Mutations in a minibinder against the DnaJ J domain

The target is the J domain of the chaperone DnaJ from Shouchella clausii.

Target sequence: DYYEVLGVDRNASVEEVKKAYRKLARKYHPDVNKEEDAEAKFKEVKEAYDTLSDPQKKARYDQFG

Starting binder sequence: SEEFRKLRREIRRLFDASFDAESAEQFEKIARSLERVERRLARLEREYGPDNEEVEILRNRFEIAKIIYRIEFEDYLEKERKAQ

Co-folded model of the target and the binder:
């Protein structure tokens, strides 16, 4: 669930999605986050942002998700 | 290889620099560097294939750095507009 990945409400504005992504990208960067799955988590945060920050992609995700 | 290591460091530097930038000149320098990294990464992708593990890691990190640059630059422009 991309909303859970970013820690934002389903009704979050694009600005809230941006703020969440900015914070998580910095926190989970693999140079800082040394967990075994760090690279995968970093990619997952990006995928969530790519989808939820674009109205067309968000609408499709919310419909078919 | 030394090229992969150098490119990884440059991508991290640009990721960090985007958060620290405070002027149009700084953002412009970062943008030019991102363009150079794109060209270097594209060459490595052609040489080693896009499925190469190190190339995939570099591409993912670079795409994230580009997203952060855009977010920080847009935030900078908004702050400049409000200061007027």
């Amino acid at each position: 669930d991309y909303y859970e990945v970013l820690g934002v409400d389903r009704n979050a504005s694009v600005e809230e999605v941006k703020k969440a992504y900015r914070k998580l990208a910095r926190k989970y960067h693999p140079d800082v986050n040394k967990e075994e799955d760090a690279e995968a988590k970093f990619k997952e945060v990006k995928e969530a942002y790519d989808t939820l920050s674009d109205p067309q992609k968000k609408a499709r995700y919310d419909q078919f998700g | 290889s030394e090229e992969f290591r150098k490119l990884r460091r440059e991508i991290r530097r640009l990721f960090d620099a985007s958060f620290d930038a405070e002027s149009a000149e700084q953002f412009e320098k970062i943008a030019r560097s991102l363009e150079r990294v794109e060209r270097r990464l594209a060459r490595l992708e052609r040489e080693y294939g896009p499925d190469n593990e190190e190339v995939e890691i570099l591409r993912n990190r670079f795409e994230i750095a580009k997203i952060i640059y855009r977010i920080e630059f847009e935030d900078y422009l908004e702050k400049e507009r409000k200061a007027q």

All structures and outcomes here are computed predictions, untested by experiment.

Problem: What does phenylalanine in place of Ile64, in the binder's third helix, do?

Solution: It is predicted to weaken binding. Isoleucine touches target Phe42 and Lys46, and the ring also reaches Tyr21, Ala25 and Val45. However, binder Phe15 loses target Arg26 and binder Asn60 loses target Lys43, suggesting that the bulk pushes the partners out of register.

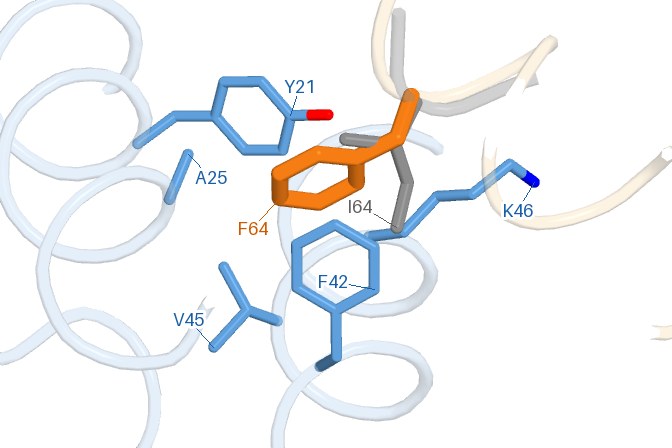
Phenylalanine (orange) in place of Ile64 (gray), with target Tyr21, Ala25, Phe42, Val45 and Lys46 (blue). Dashes in these pictures mark polar contacts in a single prediction; some don't hold up in repeat predictions, and the text doesn't count them.

Problem: How does a mutant with lysine in place of Arg61, methionine in place of Glu72 and glutamate in place of Asp75 fare?

Solution: Predicted binding weakens sharply, and no reliable complex emerges. In the parent sequence, Arg61 forms salt bridges with target Asp31 and Glu39, Glu72 pairs with target Arg22, and Asp75 has no steady partner. Disturbing those bridges may be responsible.

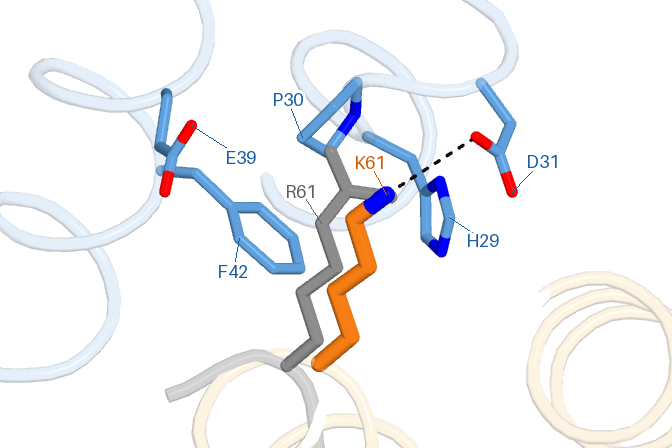
Lysine in place of Arg61, with target Pro30, Asp31, Glu39 and Phe42.

Problem: What follows from histidine in place of Arg12, tyrosine in place of Arg61 and tyrosine in place of Ile64?

Solution: These are predicted to weaken binding greatly, leaving the binder's placement uncertain. Both arginines that pair with target Asp31 are gone and position 64 is bulkier, but the effects cannot be separated.

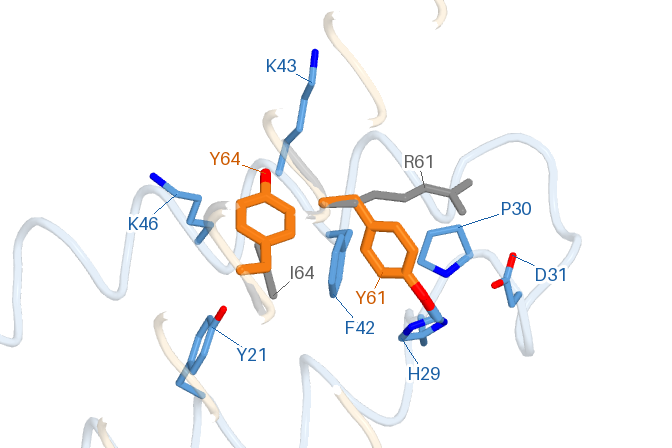
Tyrosines in place of Arg61 and Ile64, with target Asp31, Phe42 and Lys46.

Problem: What about tyrosine in place of Phe19, in the binder's first helix?

Solution: This is predicted to strengthen binding greatly. The ring still lies against target Arg22 and Arg26, and a hydrogen bond to the Arg22 backbone appears. The added hydroxyl probably anchors a ring that already fits. This mutant becomes the parent sequence.

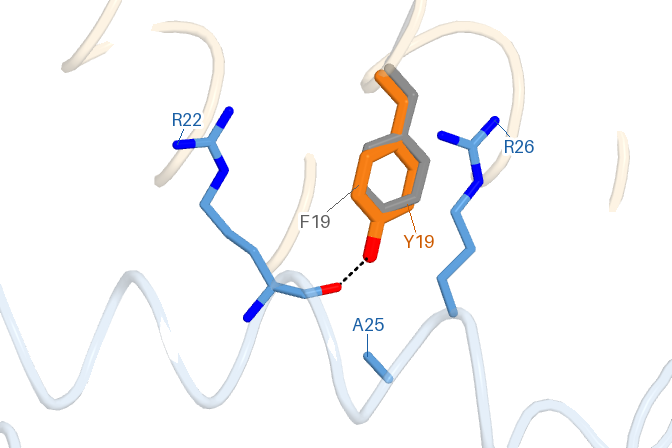
Tyrosine in place of Phe19, with target Arg22, Ala25 and Arg26.

Problem: How does tryptophan in place of Ile68 affect the binder?

Solution: Modelled binding is much weaker, with no dependable docking. Isoleucine nestles against target Tyr21 and Ala25, where there is probably too little room for a double ring.

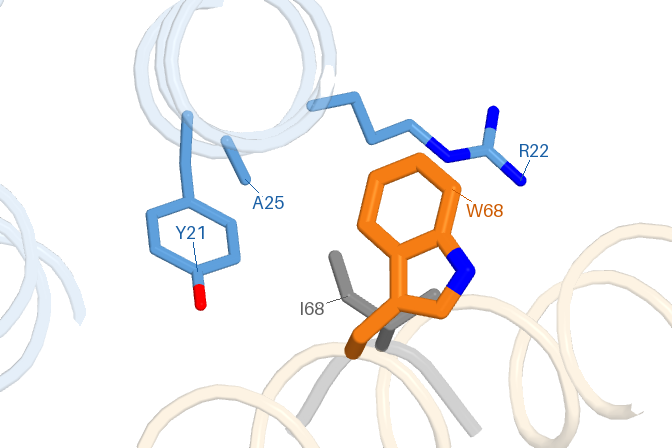
Tryptophan in place of Ile68, with target Tyr21, Arg22 and Ala25.

Problem: What happens with valine in place of Ile71?

Solution: The mutation is predicted to weaken binding. Isoleucine touches target Tyr21, Arg22 and Tyr49, while the shorter valine reaches only Tyr49. It seems to give up contact without supplying a new interaction.

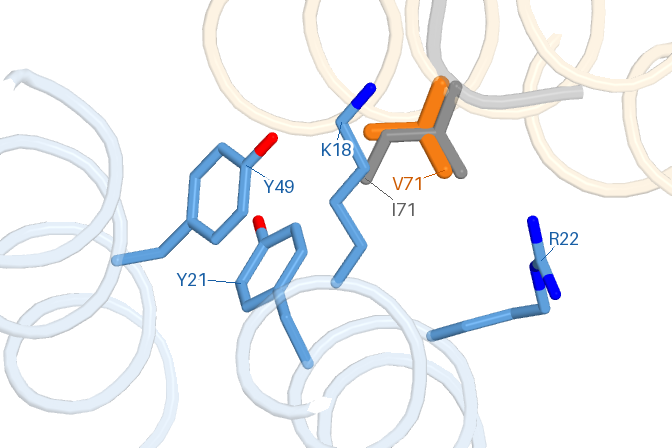
Valine in place of Ile71, with target Tyr21, Arg22 and Tyr49.

Problem: What comes of leucine in place of Phe15, lysine in place of Glu72 and alanine in place of Glu74?

Solution: Predicted binding weakens greatly, and the complex is unresolved. Phe15 lies across target Ala25, Arg26 and His29, while Glu72 and Glu74 pair with target Arg22 and Lys18, respectively. Losing the ring or the acids could matter, as could repulsion from the new lysine.

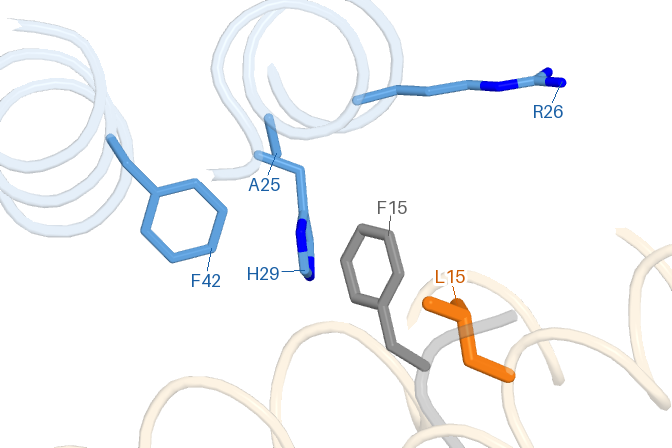
Leucine in place of Phe15, with target Ala25, Arg26 and His29.

Problem: How do glutamine in place of Arg12, alanine in place of Phe15 and aspartate in place of Asn60 perform?

Solution: Together they are predicted to weaken binding severely, giving no trustworthy arrangement. The mutant gives up a salt bridge to target Asp31 and the Phe15 ring, and puts a charge where Asn60 meets target Lys43. No single cause is isolated.

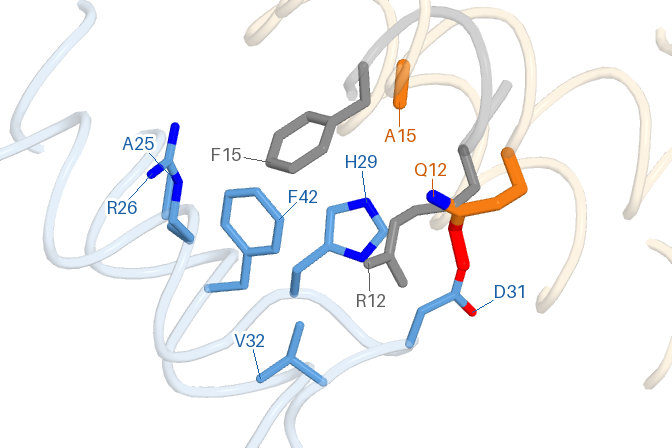
Glutamine in place of Arg12 and alanine in place of Phe15, with target Arg26, His29 and Asp31.

Problem: What is the effect of valine in place of Ile64?

Solution: It is predicted to strengthen binding. Valine keeps target Phe42 and Lys46, while binder Ile71 loses target Tyr21, so the contacts do not explain the gain. Given the phenylalanine result, a compact side chain may simply sit more easily here. Valine is carried forward.

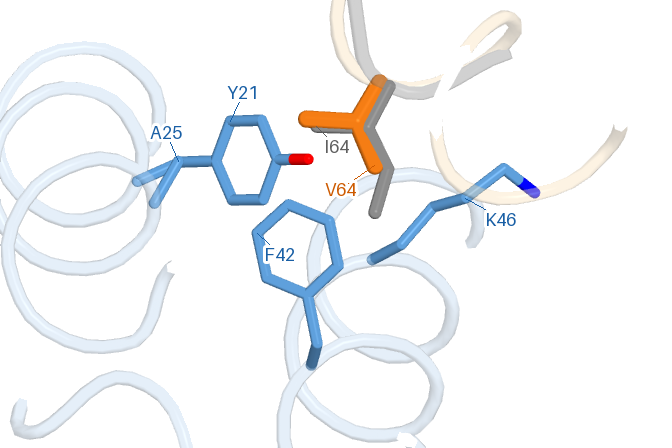
Valine in place of Ile64, with target Phe42 and Lys46.

Problem: What does tryptophan in place of Ile71 do?

Solution: Computed binding weakens greatly. Tryptophan keeps target Tyr49, adds a hydrogen bond to it and reaches target Lys18. Yet binder Ile68 loses target Ala25, and the bridge from binder Glu74 to Lys18 breaks. The large ring probably displaces its neighbors.

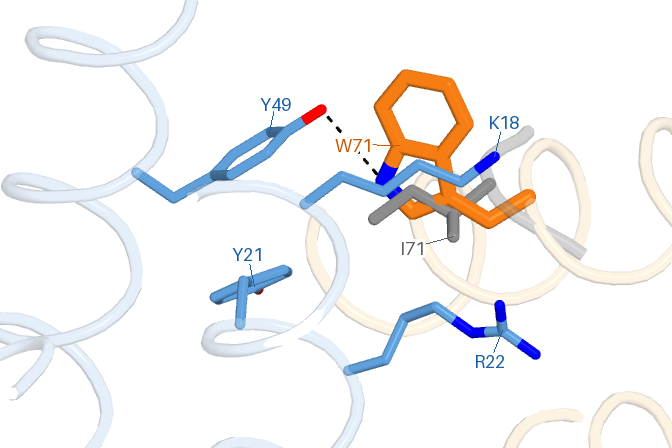
Tryptophan in place of Ile71, with target Lys18 and Tyr49.

Problem: What about glutamate in place of Asp20, in the binder's first helix?

Solution: Predicted binding is essentially unchanged. Aspartate's salt bridge with target Arg26 fades to a glancing contact, while binder Arg61 gains target Phe42. That bridge appears dispensable, and the parent sequence stays.

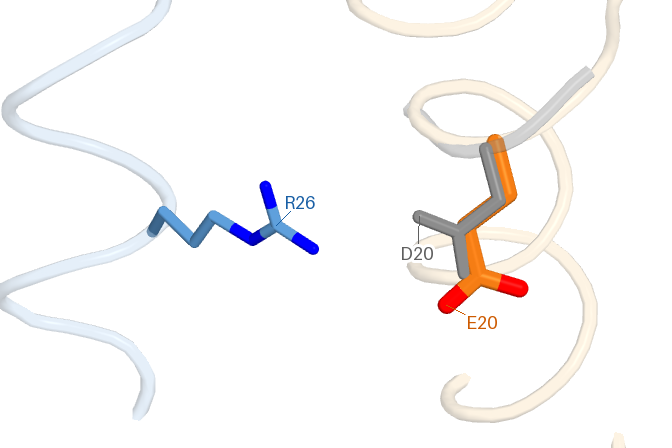
Glutamate in place of Asp20, with target Arg26.

Problem: How does a mutant with leucine in place of Arg12, glycine in place of Ile57 and aspartate in place of Ile67 fare?

Solution: The combination is predicted to strengthen binding. Leu12 keeps target His29 and gains Val32, while binder Arg8 takes over the bridge to target Asp31. Gly57 largely gives up target Glu39. Like isoleucine, Asp67 touches target Tyr21 and Tyr49, but it adds a hydrogen bond to Tyr21 and a salt bridge to target Lys46, despite lying near the negative target Asp50.

Elsewhere, binder Asp16 replaces Asp20 as the partner of target Arg26, and binder Asn60 and Glu63 lose contact with target Lys43 and Lys46. The new pairings may outweigh the losses, though no mutation can be credited alone. All three enter the parent sequence.

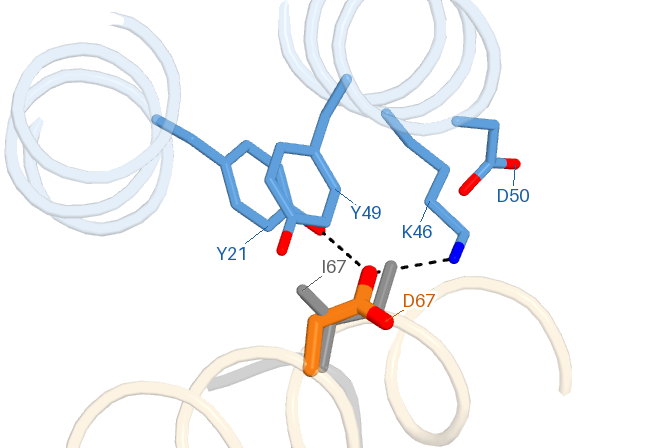
Aspartate in place of Ile67, with target Tyr21, Lys46, Tyr49 and Asp50.

Problem: What follows from tryptophan in place of Tyr19, phenylalanine in place of Arg61 and glutamine in place of Glu63?

Solution: A large weakening of binding is predicted. Trp19 still touches target Arg22 and Arg26 but lacks the backbone hydrogen bond. Phe61 meets target His29 and Phe42 but cannot bridge to Asp31 and Glu39, and binder Leu12 loses target Val32. Position 63 only grazes target Lys46 either way, so the lost polar links are likelier causes.

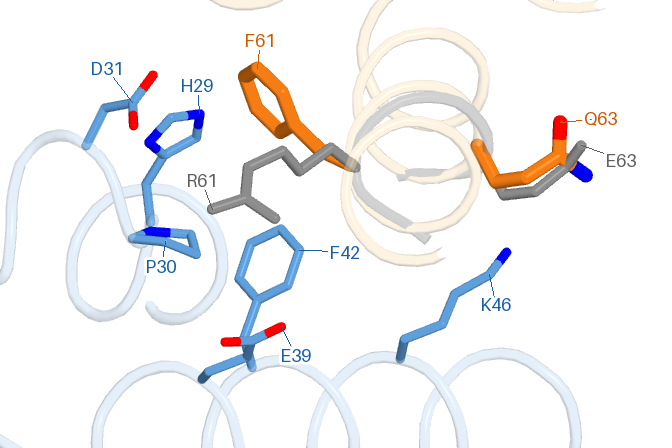
Phenylalanine in place of Arg61 and glutamine in place of Glu63, with target Asp31, Glu39, Phe42 and Lys46.

Problem: What happens with arginine in place of Phe15, isoleucine in place of Asp67 and isoleucine in place of Glu72?

Solution: They are predicted to weaken binding greatly, and no convincing complex forms. The acids that pair with target Lys46 and Arg22 disappear, and a positive charge replaces the ring beside target Arg26. Any of these could contribute.

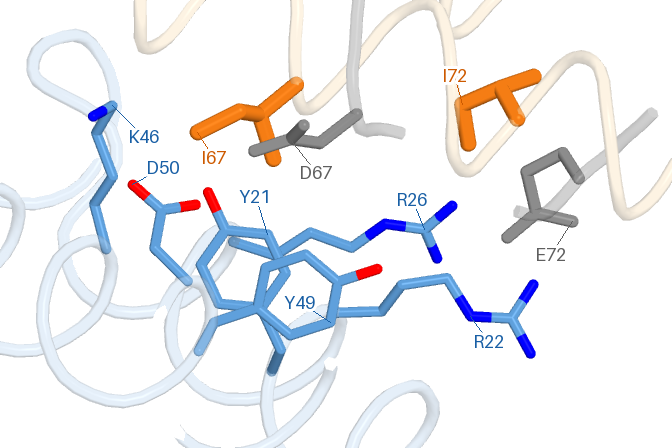
Isoleucines in place of Asp67 and Glu72, with target Tyr21, Arg22 and Lys46.

Problem: What does aspartate in place of Glu72 do?

Solution: It leaves predicted binding about level. The shorter acid still bridges to target Arg22, although binder Ile71 loses touch with that residue. Charge seems to matter more than length here. Glutamate is retained.

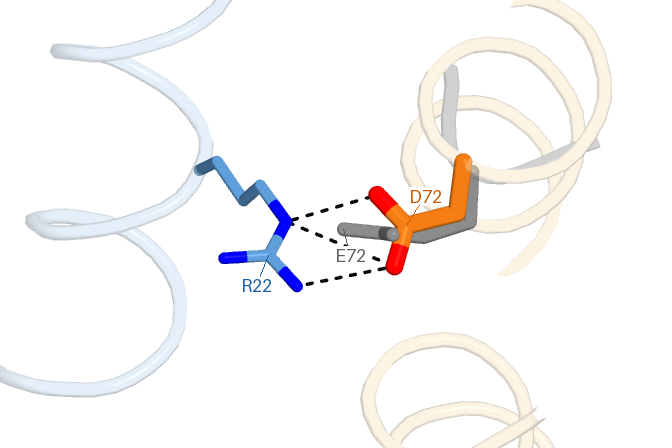
Aspartate in place of Glu72, with target Arg22.

Problem: How does serine in place of Ile71 fare?

Solution: Modelled binding hardly changes. Isoleucine's contacts with target Lys18, Tyr21, Arg22 and Tyr49 give way to a hydrogen bond with Arg22. Binder Asp75 gains a bridge to target Lys18, though it nears the like-charged target Glu15. Polar gains may offset lost packing in a way valine's contacts do not. Isoleucine stays.

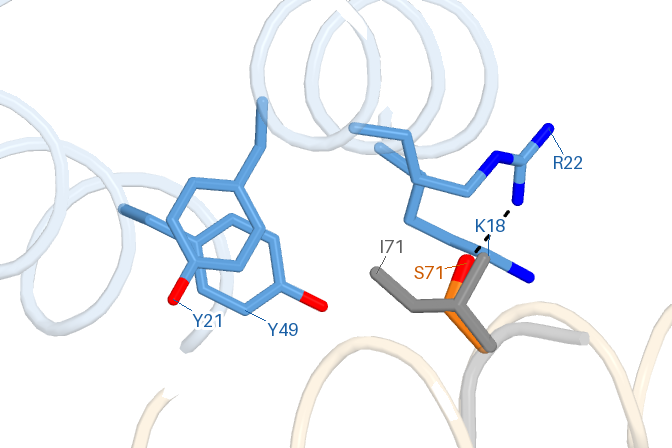
Serine in place of Ile71, with target Lys18, Tyr21, Arg22 and Tyr49.

The best design carries Leu12, Tyr19, Gly57, Val64 and Asp67, and is predicted to bind far more strongly than the starting binder.

Final binder sequence: SEEFRKLRREILRLFDASYDAESAEQFEKIARSLERVERRLARLEREYGPDNEEVEGLRNRFEVAKDIYRIEFEDYLEKERKAQ

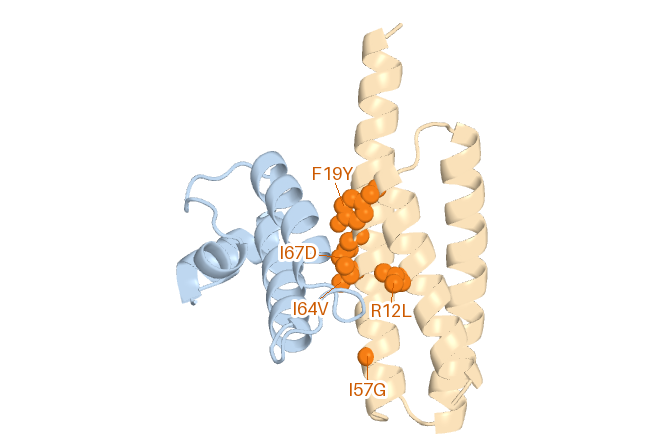
The final complex, with the target pale blue, the binder pale orange and side chains that differ from the start as orange spheres.

Against this target, the predictions favor compact nonpolar contacts bordered by complementary charges. In the binder's first helix, they favor tyrosine at 19, bonded to the backbone of target Arg22, and phenylalanine at 15, across target Ala25, Arg26 and His29. In the third, they favor valine at 64 against target Phe42, isoleucine at 68 against target Tyr21, and isoleucine or serine at 71.

Around these, the favored design has arginines at 8 and 61 facing the target's Asp31 and Glu39 patch, and acids at 16, 67, 72 and 74 facing target Arg26, Lys46, Arg22 and Lys18, respectively. Support for Phe15, Arg61 and most of these charges comes only from contacts and combined mutations. The predictions argue against large aromatic rings at 64, 68 and 71 and valine at 71, and more tentatively against removing the salt bridges at 61 and 72.